The target was a PadR family transcriptional regulator from Micrococcales, or possibly one domain of it. The site, addressed here by a nanobody, was mainly one face of a helix, acidic toward one end and more hydrophobic toward the other.

Target sequence: MTIDWVSELTRAALPRAILTVLSTQQQHGYAMLELLKRHGFERIKGGTLYPLLRRLEEQGLVGHSWEHDASGPGRKVFSLTLLGHEELERSTLAWNHMTDTLASLRTGHQDIS

Starting nanobody: QVQLVETGGGLVQAGGSLRLSCAASGNTSGIVRMGWYRQAPGKQRELVAAIMLSGGTFYADSVQGRFTISRDNAKNAVYLQMNSLTPEDTAVYFCNALAYSREDFNEKYDYWGQGTQVTVSS

Backbone model:
Amino acid sequence: MTIDWVSELTRAALPRAILTVLSTQQQHGYAMLELLKRHGFERIKGGTLYPLLRRLEEQGLVGHSWEHDASGPGRKVFSLTLLGHEELERSTLAWNHMTDTLASLRTGHQDIS
Amino acid sequence: QVQLVETGGGLVQAGGSLRLSCAASGNTSGIVRMGWYRQAPGKQRELVAAIMLSGGTFYADSVQGRFTISRDNAKNAVYLQMNSLTPEDTAVYFCNALAYSREDFNEKYDYWGQGTQVTVSS
Repeated sequence: MTIDWVSELTRAALPRAILTVLSTQQQHGYAMLELLKRHGFERIKGGTLYPLLRRLEEQGLVGHSWEHDASGPGRKVFSLTLLGHEELERSTLAWNHMTDTLASLRTGHQDIS
Repeated sequence: QVQLVETGGGLVQAGGSLRLSCAASGNTSGIVRMGWYRQAPGKQRELVAAIMLSGGTFYADSVQGRFTISRDNAKNAVYLQMNSLTPEDTAVYFCNALAYSREDFNEKYDYWGQGTQVTVSS
């Protein structure tokens, strides 16, 4: 049995990646999907992205607004809330901690407390 | 435990400027956000400005363009430069820090300073 490390790491990283994209600029879903694909989330699809965005909205981490003009239907634009920014910071600390922990195991580190 | 000490409040005439400072001491690891809230008499405490550990900033609509938040990571300090002050800015200003536990990052801690009075006269 071979571990699909990209799949496993993507599952763990995807919520944080969404928060990261939105931390720099609000985005509608197609732009977000394209940005994620170009930056290494090549297998992501709308069927994965949009349910996750909905969950992040339910948690208050992501909000949305409608961009609307007089001639057409509005399109949903996602943005990061203050809580979302705080969660991004928290997740970054947690991610860095795990990275450091894994590095410690390679050196036979004695920091087991 | 984090202690927050505000300085820089006082009385200023409308159109004037003030700079608030807040120094954090104690166990400051895990702080992800620092910022300023204010509370006028009879009103609820409201967010004025916040700065993330990563440098991102937030401002209430009422202060956008007039107030600037910044931080000095070496001093564990945050500053609020308040320009073009009006009487509506009169309030007690509180420094706030949001932190998470270092062990599992699941426990959230809010720390507050004692507040400093800002009074803007017409």

All structures and binding effects described here were computed, not measured. Numbering is sequential along each chain, without an antibody scheme.

Initially, the binder's CDR1 and CDR2 covered the target's Leu82, His85, Glu86 and Glu89, with a salt bridge from binder Arg33 to Glu86. CDR3 lay over the target's Arg90, Leu93, Ala94 and His97. Each variant was built on and compared with the best design so far, the template.

## Variant 1: positions 34 and 52

Following Met34Val/Met52Phe, predicted binding was essentially unchanged. Position 34, in CDR1, made no lasting target contact as either residue. In CDR2, Phe52 kept methionine's contacts with target His85 and Glu89 and added Glu86, which also gained a salt bridge from binder Lys108. The extra contacts brought no evident benefit, and the template stayed.

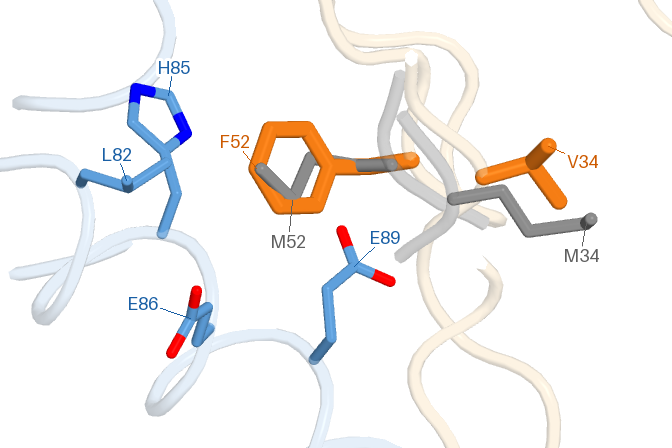
Met52Phe and Met34Val with target Leu82, His85, Glu86 and Glu89, showing old side chains in gray, new ones in orange and target residues in blue. Dashes in these pictures mark polar contacts in a single prediction; the text counts only contacts that most of the models share.

## Variant 2: positions 52, 53 and 100

Met52Leu/Leu53Phe/Tyr100Ser was predicted to make the binder neither tighter nor looser. Leu52 covered target His85 and Glu89 as methionine had, and position 53 remained peripheral. In CDR3, Ser100 still lay against target Arg90 and added a hydrogen bond. Arg90 lost its bond to binder Asn106 but gained contacts from Val32, Glu107 and Lys108, which may have offset the missing ring. Nothing was carried forward.

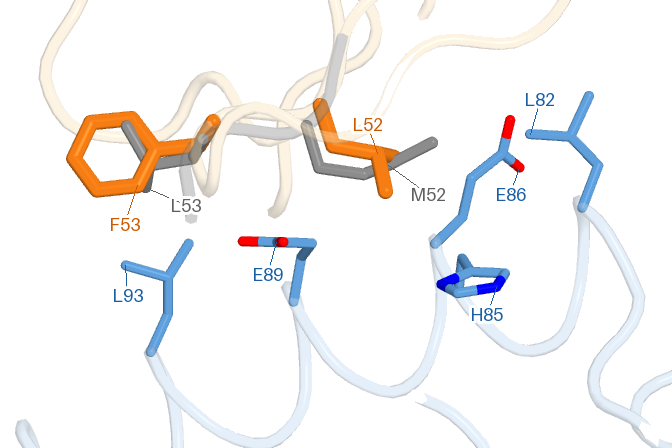
Met52Leu and Leu53Phe with target His85, Glu86, Glu89 and Leu93.

## Variant 3: positions 54 and 98

For Ser54Asp/Leu98Trp, predicted binding deteriorated sharply. Ser54 had hydrogen-bonded to target Glu89, and Leu98 had rested against target Glu86. The variant could not be placed reliably, so its contacts were unknown. Aspartate might be repelled by Glu89, or tryptophan might crowd the interface. Both were dropped.

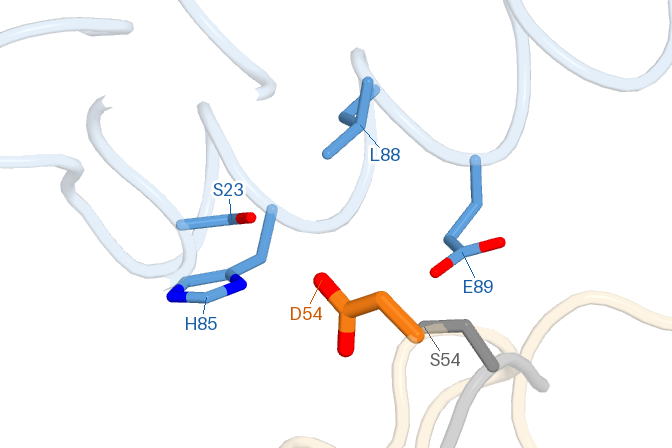
Ser54Asp with target His85, Leu88 and Glu89.

## Variant 4: positions 54 and 105

Predicted affinity following Ser54Tyr/Phe105Glu turned out lower. Phe105 had covered target Leu93, Ala94 and His97, with its backbone bonded to Arg90. No dependable arrangement emerged for the variant. A carboxylate would plausibly suit that largely nonpolar patch poorly, though replacing the small serine beside Glu89 could also have mattered. The template was kept.

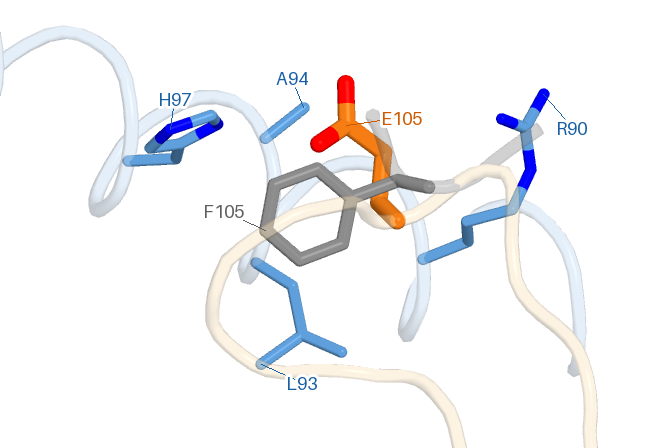
Phe105Glu with target Arg90, Leu93, Ala94 and His97.

## Variant 5: positions 58 and 105

Phe58Leu/Phe105Tyr reduced predicted binding and was set aside. Phe58, in CDR2, had lain against target Leu82 and His85. Leucine may have covered them less well, or tyrosine's hydroxyl may have fitted badly near target Leu93, but the modelled complex was too uncertain to tell.

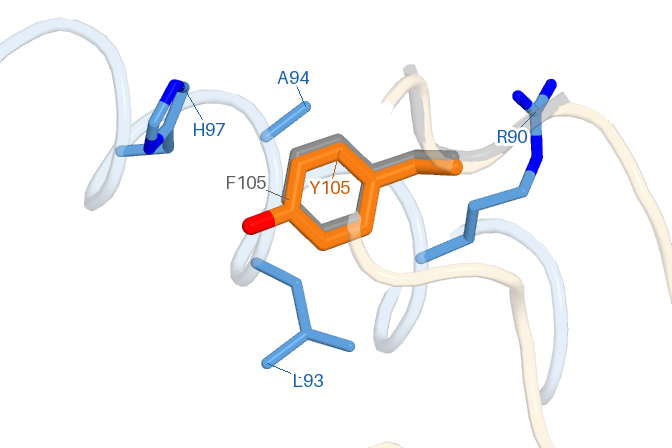
Phe105Tyr with target Arg90, Leu93, Ala94 and His97.

## Variant 6: positions 32 and 56

Following Val32Ile/Gly56Val, the complex showed improved predicted binding. Ile32 retained valine's contacts with target Glu89 and Leu93 and extended to Glu86. Val56 met target His85, which glycine had not steadily reached, and binder Met52 now also touched Glu86. Both swaps added nonpolar bulk, probably filling space along the helix, where even glutamates offer aliphatic stems to lean on. The pair became the template.

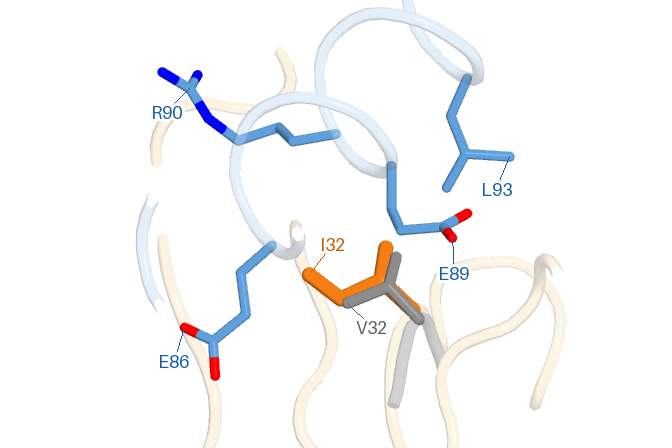
Val32Ile with target Glu86, Glu89, Arg90 and Leu93.

## Variant 7: positions 58 and 100

Phe58Glu/Tyr100Phe was predicted to make the binder much looser. The old rings had covered target Leu82 and His85 (from 58) and Arg90 (from 100), and the variant yielded no trustworthy placement. Putting a charge against Leu82 seemed the likelier cause, although the lost tyrosine hydroxyl could not be excluded. Neither swap was kept.

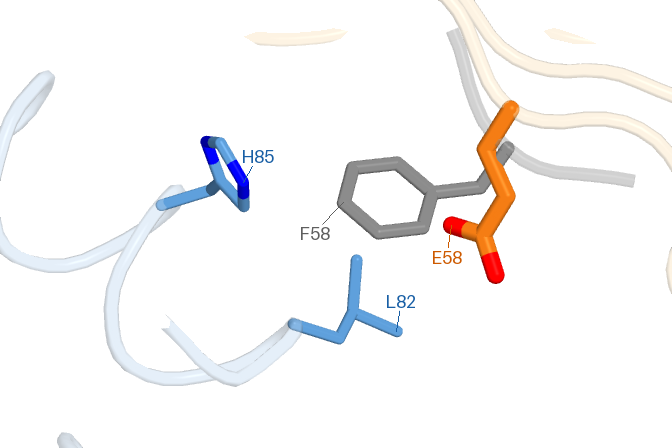
Phe58Glu with target Leu82 and His85.

## Variant 8: positions 32, 53 and 54

For Ile32Asn/Leu53His/Ser54Tyr, predicted binding deteriorated. Asn32 held target Glu89 but lost Glu86 and Leu93, while His53 only grazed Glu89. Tyr54 traded serine's hydrogen bonds to Glu89 for one to target His85 and lay against both residues. Those contacts apparently did not make up for the hydrophobic coverage lost at 32, and the template stood.

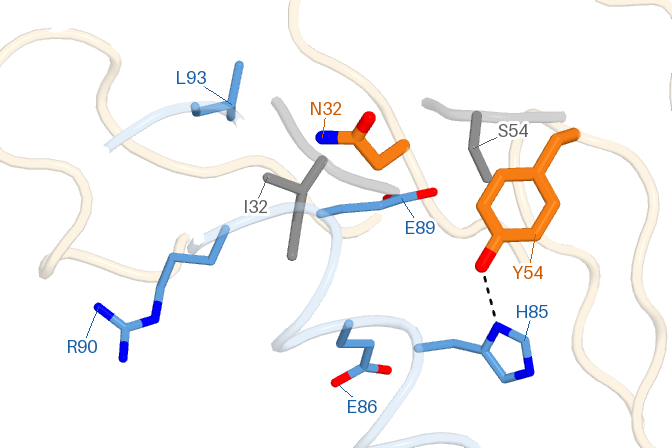
Ser54Tyr and Ile32Asn with target His85, Glu86, Glu89 and Leu93.

## Variant 9: positions 53, 102 and 105

Predicted affinity following Leu53Arg/Arg102Leu/Phe105Ile turned out higher. Arg53, like leucine, only brushed target Glu89 and Leu93. Leu102 settled against Leu93, which arginine had merely skimmed. Ile105 gave up target His97 but kept Leu93, Ala94 and the backbone bond to Arg90, while also nestling against Arg90. Better aliphatic packing around Leu93 was a plausible explanation, though no swap was tested alone. All three entered the template.

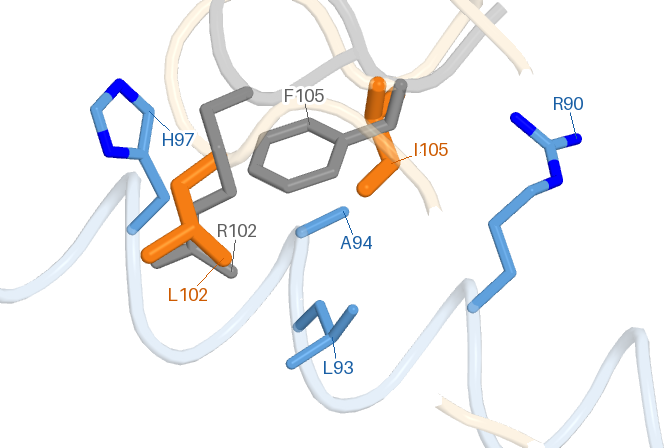
Phe105Ile and Arg102Leu with target Arg90, Leu93, Ala94 and His97.

## Variant 10: positions 52 and 100

Met52Thr/Tyr100Asp greatly reduced predicted binding and was discarded. Thr52 kept only target Glu89, losing His85 and Glu86. Binder Asp100 formed a salt bridge with target Arg90, which also gained contacts from binder Ile32 and Lys108. However, Ile32 and Ile105 both left target Leu93, and Ile105 no longer packed against Arg90. The new ion pair apparently could not compensate for that lost packing.

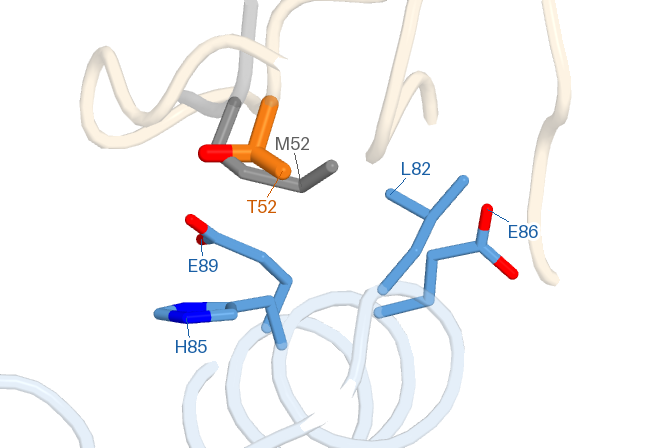
Met52Thr with target Leu82, His85, Glu86 and Glu89.

## Variant 11: positions 56 and 100

Following Val56Ser/Tyr100His, the complex showed impaired predicted binding. Serine only skimmed target His85, where valine had made firm contact, whereas His100 lay against target Arg90 as tyrosine had. The contacts pointed to position 56, without isolating it. The template was retained.

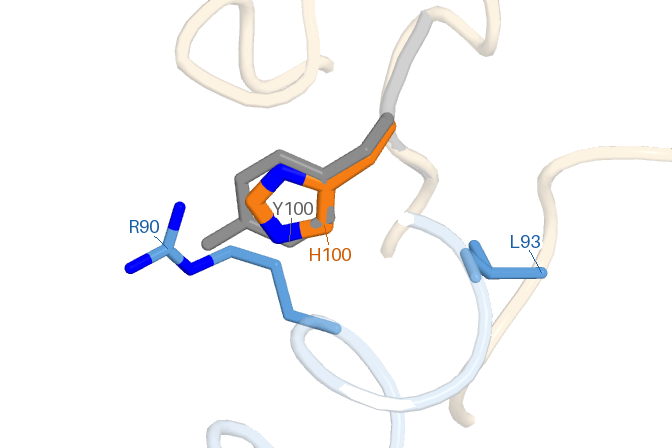
Tyr100His with target Arg90 and Leu93.

## Variant 12: positions 28 and 52

Thr28Met/Met52Val was predicted to make the binder tighter, and became the template. Position 28, in CDR1, had no persistent contact before or after. Val52 released target Glu86 but held His85 and Glu89. Binder Ala50 now reached target Leu82, while Ser54 lost its hydrogen bonds to Glu89. A compact side chain may have let CDR2 reseat, but the contacts did not fully explain the gain. Valine kept the His85 contact that the similarly shaped threonine had lost, suggesting that nonpolar character mattered.

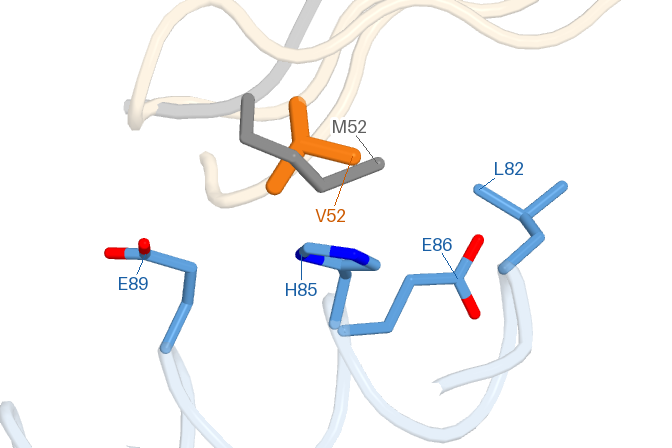
Met52Val with target Leu82, His85, Glu86 and Glu89.

## Variant 13: positions 31 and 108

For Ile31Val/Lys108Arg, predicted binding persisted about unchanged. Neither position 31 in CDR1 nor 108 in CDR3 engaged the target consistently with either side chain. These conservative swaps were not adopted.

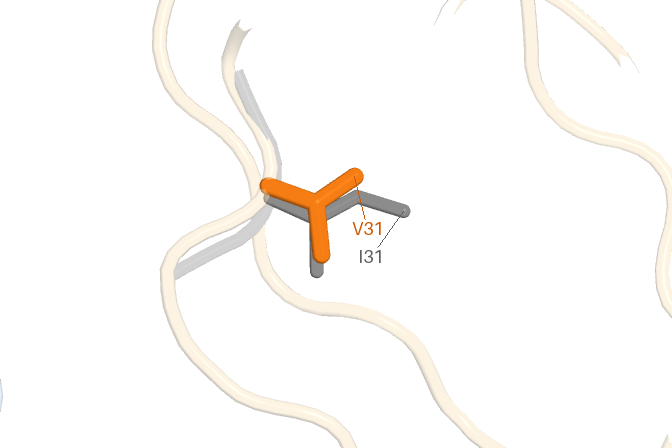
Ile31Val, with no target residue near enough to draw.

## Variant 14: positions 31 and 109

Predicted affinity following Ile31Val/Tyr109Phe turned out much the same. Like position 31, CDR3 position 109 lacked lasting contacts before and after, so the deleted hydroxyl had no steady target partner to lose. The template stayed.

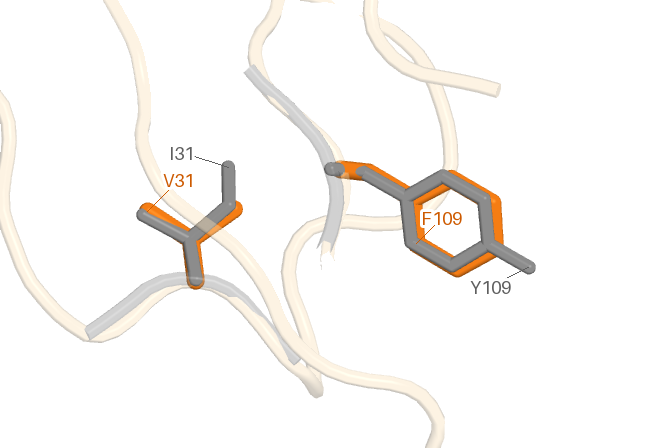
Ile31Val and Tyr109Phe, with no target residue near enough to draw.

## Variant 15: positions 108 and 109

Lys108Arg/Tyr109Phe did essentially nothing to predicted binding. Both positions again made no regular target contact, consistent with their indifference in the other pairings. Neither swap was carried forward.

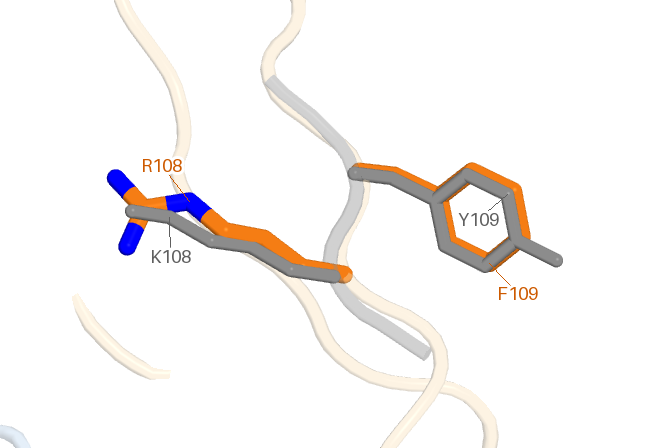
Lys108Arg and Tyr109Phe, with no target residue near enough to draw.

## Variant 16: positions 53, 102 and 105

Following Arg53Leu/Leu102Arg/Ile105Leu, the complex showed impaired predicted binding. Leu53 touched target Glu89 as arginine had. In the template, Leu102 had covered target Leu93 and made a backbone hydrogen bond to His97; Arg102 lost both and only grazed the target's His97 and Asp100. Leu105 kept Leu93, Ala94 and the backbone bond to Arg90, but no longer packed against that arginine. Binder Ser54 regained a backbone bond to Glu89 as Val52 lost contact with it. Thinner CDR3 packing probably explained the decline, and the swaps were dropped.

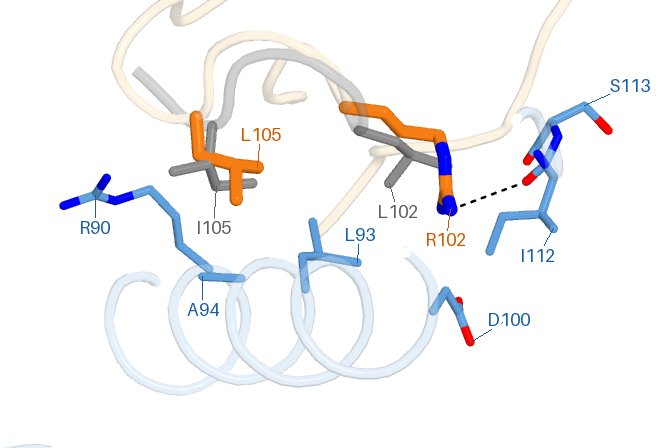
Ile105Leu and Leu102Arg with target Arg90, Leu93, Ala94 and Asp100.

## What the target wants

The best design was variant 12, carrying Thr28Met/Val32Ile/Met52Val/Leu53Arg/Gly56Val/Arg102Leu/Phe105Ile. Its predicted binding was far better than the starting nanobody's, with moderate confidence in the modelled interface.

Final sequence: QVQLVETGGGLVQAGGSLRLSCAASGNMSGIIRMGWYRQAPGKQRELVAAIVRSGVTFYADSVQGRFTISRDNAKNAVYLQMNSLTPEDTAVYFCNALAYSLEDINEKYDYWGQGTQVTVSS

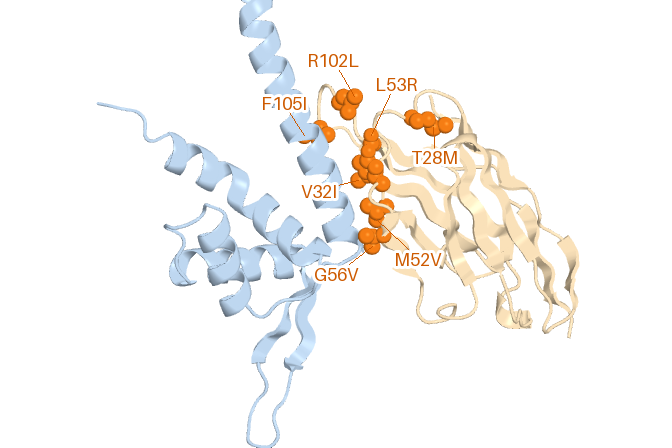
The whole final complex, with the target pale blue, the binder pale orange and side chains that differ from the start as orange spheres.

Although the swaps always came in groups, the predictions favored nonpolar coverage along this charged helix. At one end, that meant binder Phe58 over target Thr81, Leu82 and His85, with compact valines at 52 and 56 against His85. In the middle, Ile32 spanned target Glu86, Glu89 and Leu93, while binder Arg33 kept its salt bridge to Glu86 and Leu98 lay against the same glutamate. At the other end, aliphatic Leu102 and Ile105 covered target Leu93, with backbone bonds to His97 and Arg90 respectively. Binder Tyr100 against Arg90 was never bettered, though serine was tolerated in one combination.

The predictions disfavored variants with acidic residues at binder positions 54, 58, 100 or 105, small polar ones at 32, 52 or 56, or tyrosine at 54 or 105. New hydrogen bonds or salt bridges did not rescue designs that lost nonpolar packing, and conservative swaps at 31, 108 and 109 made little difference.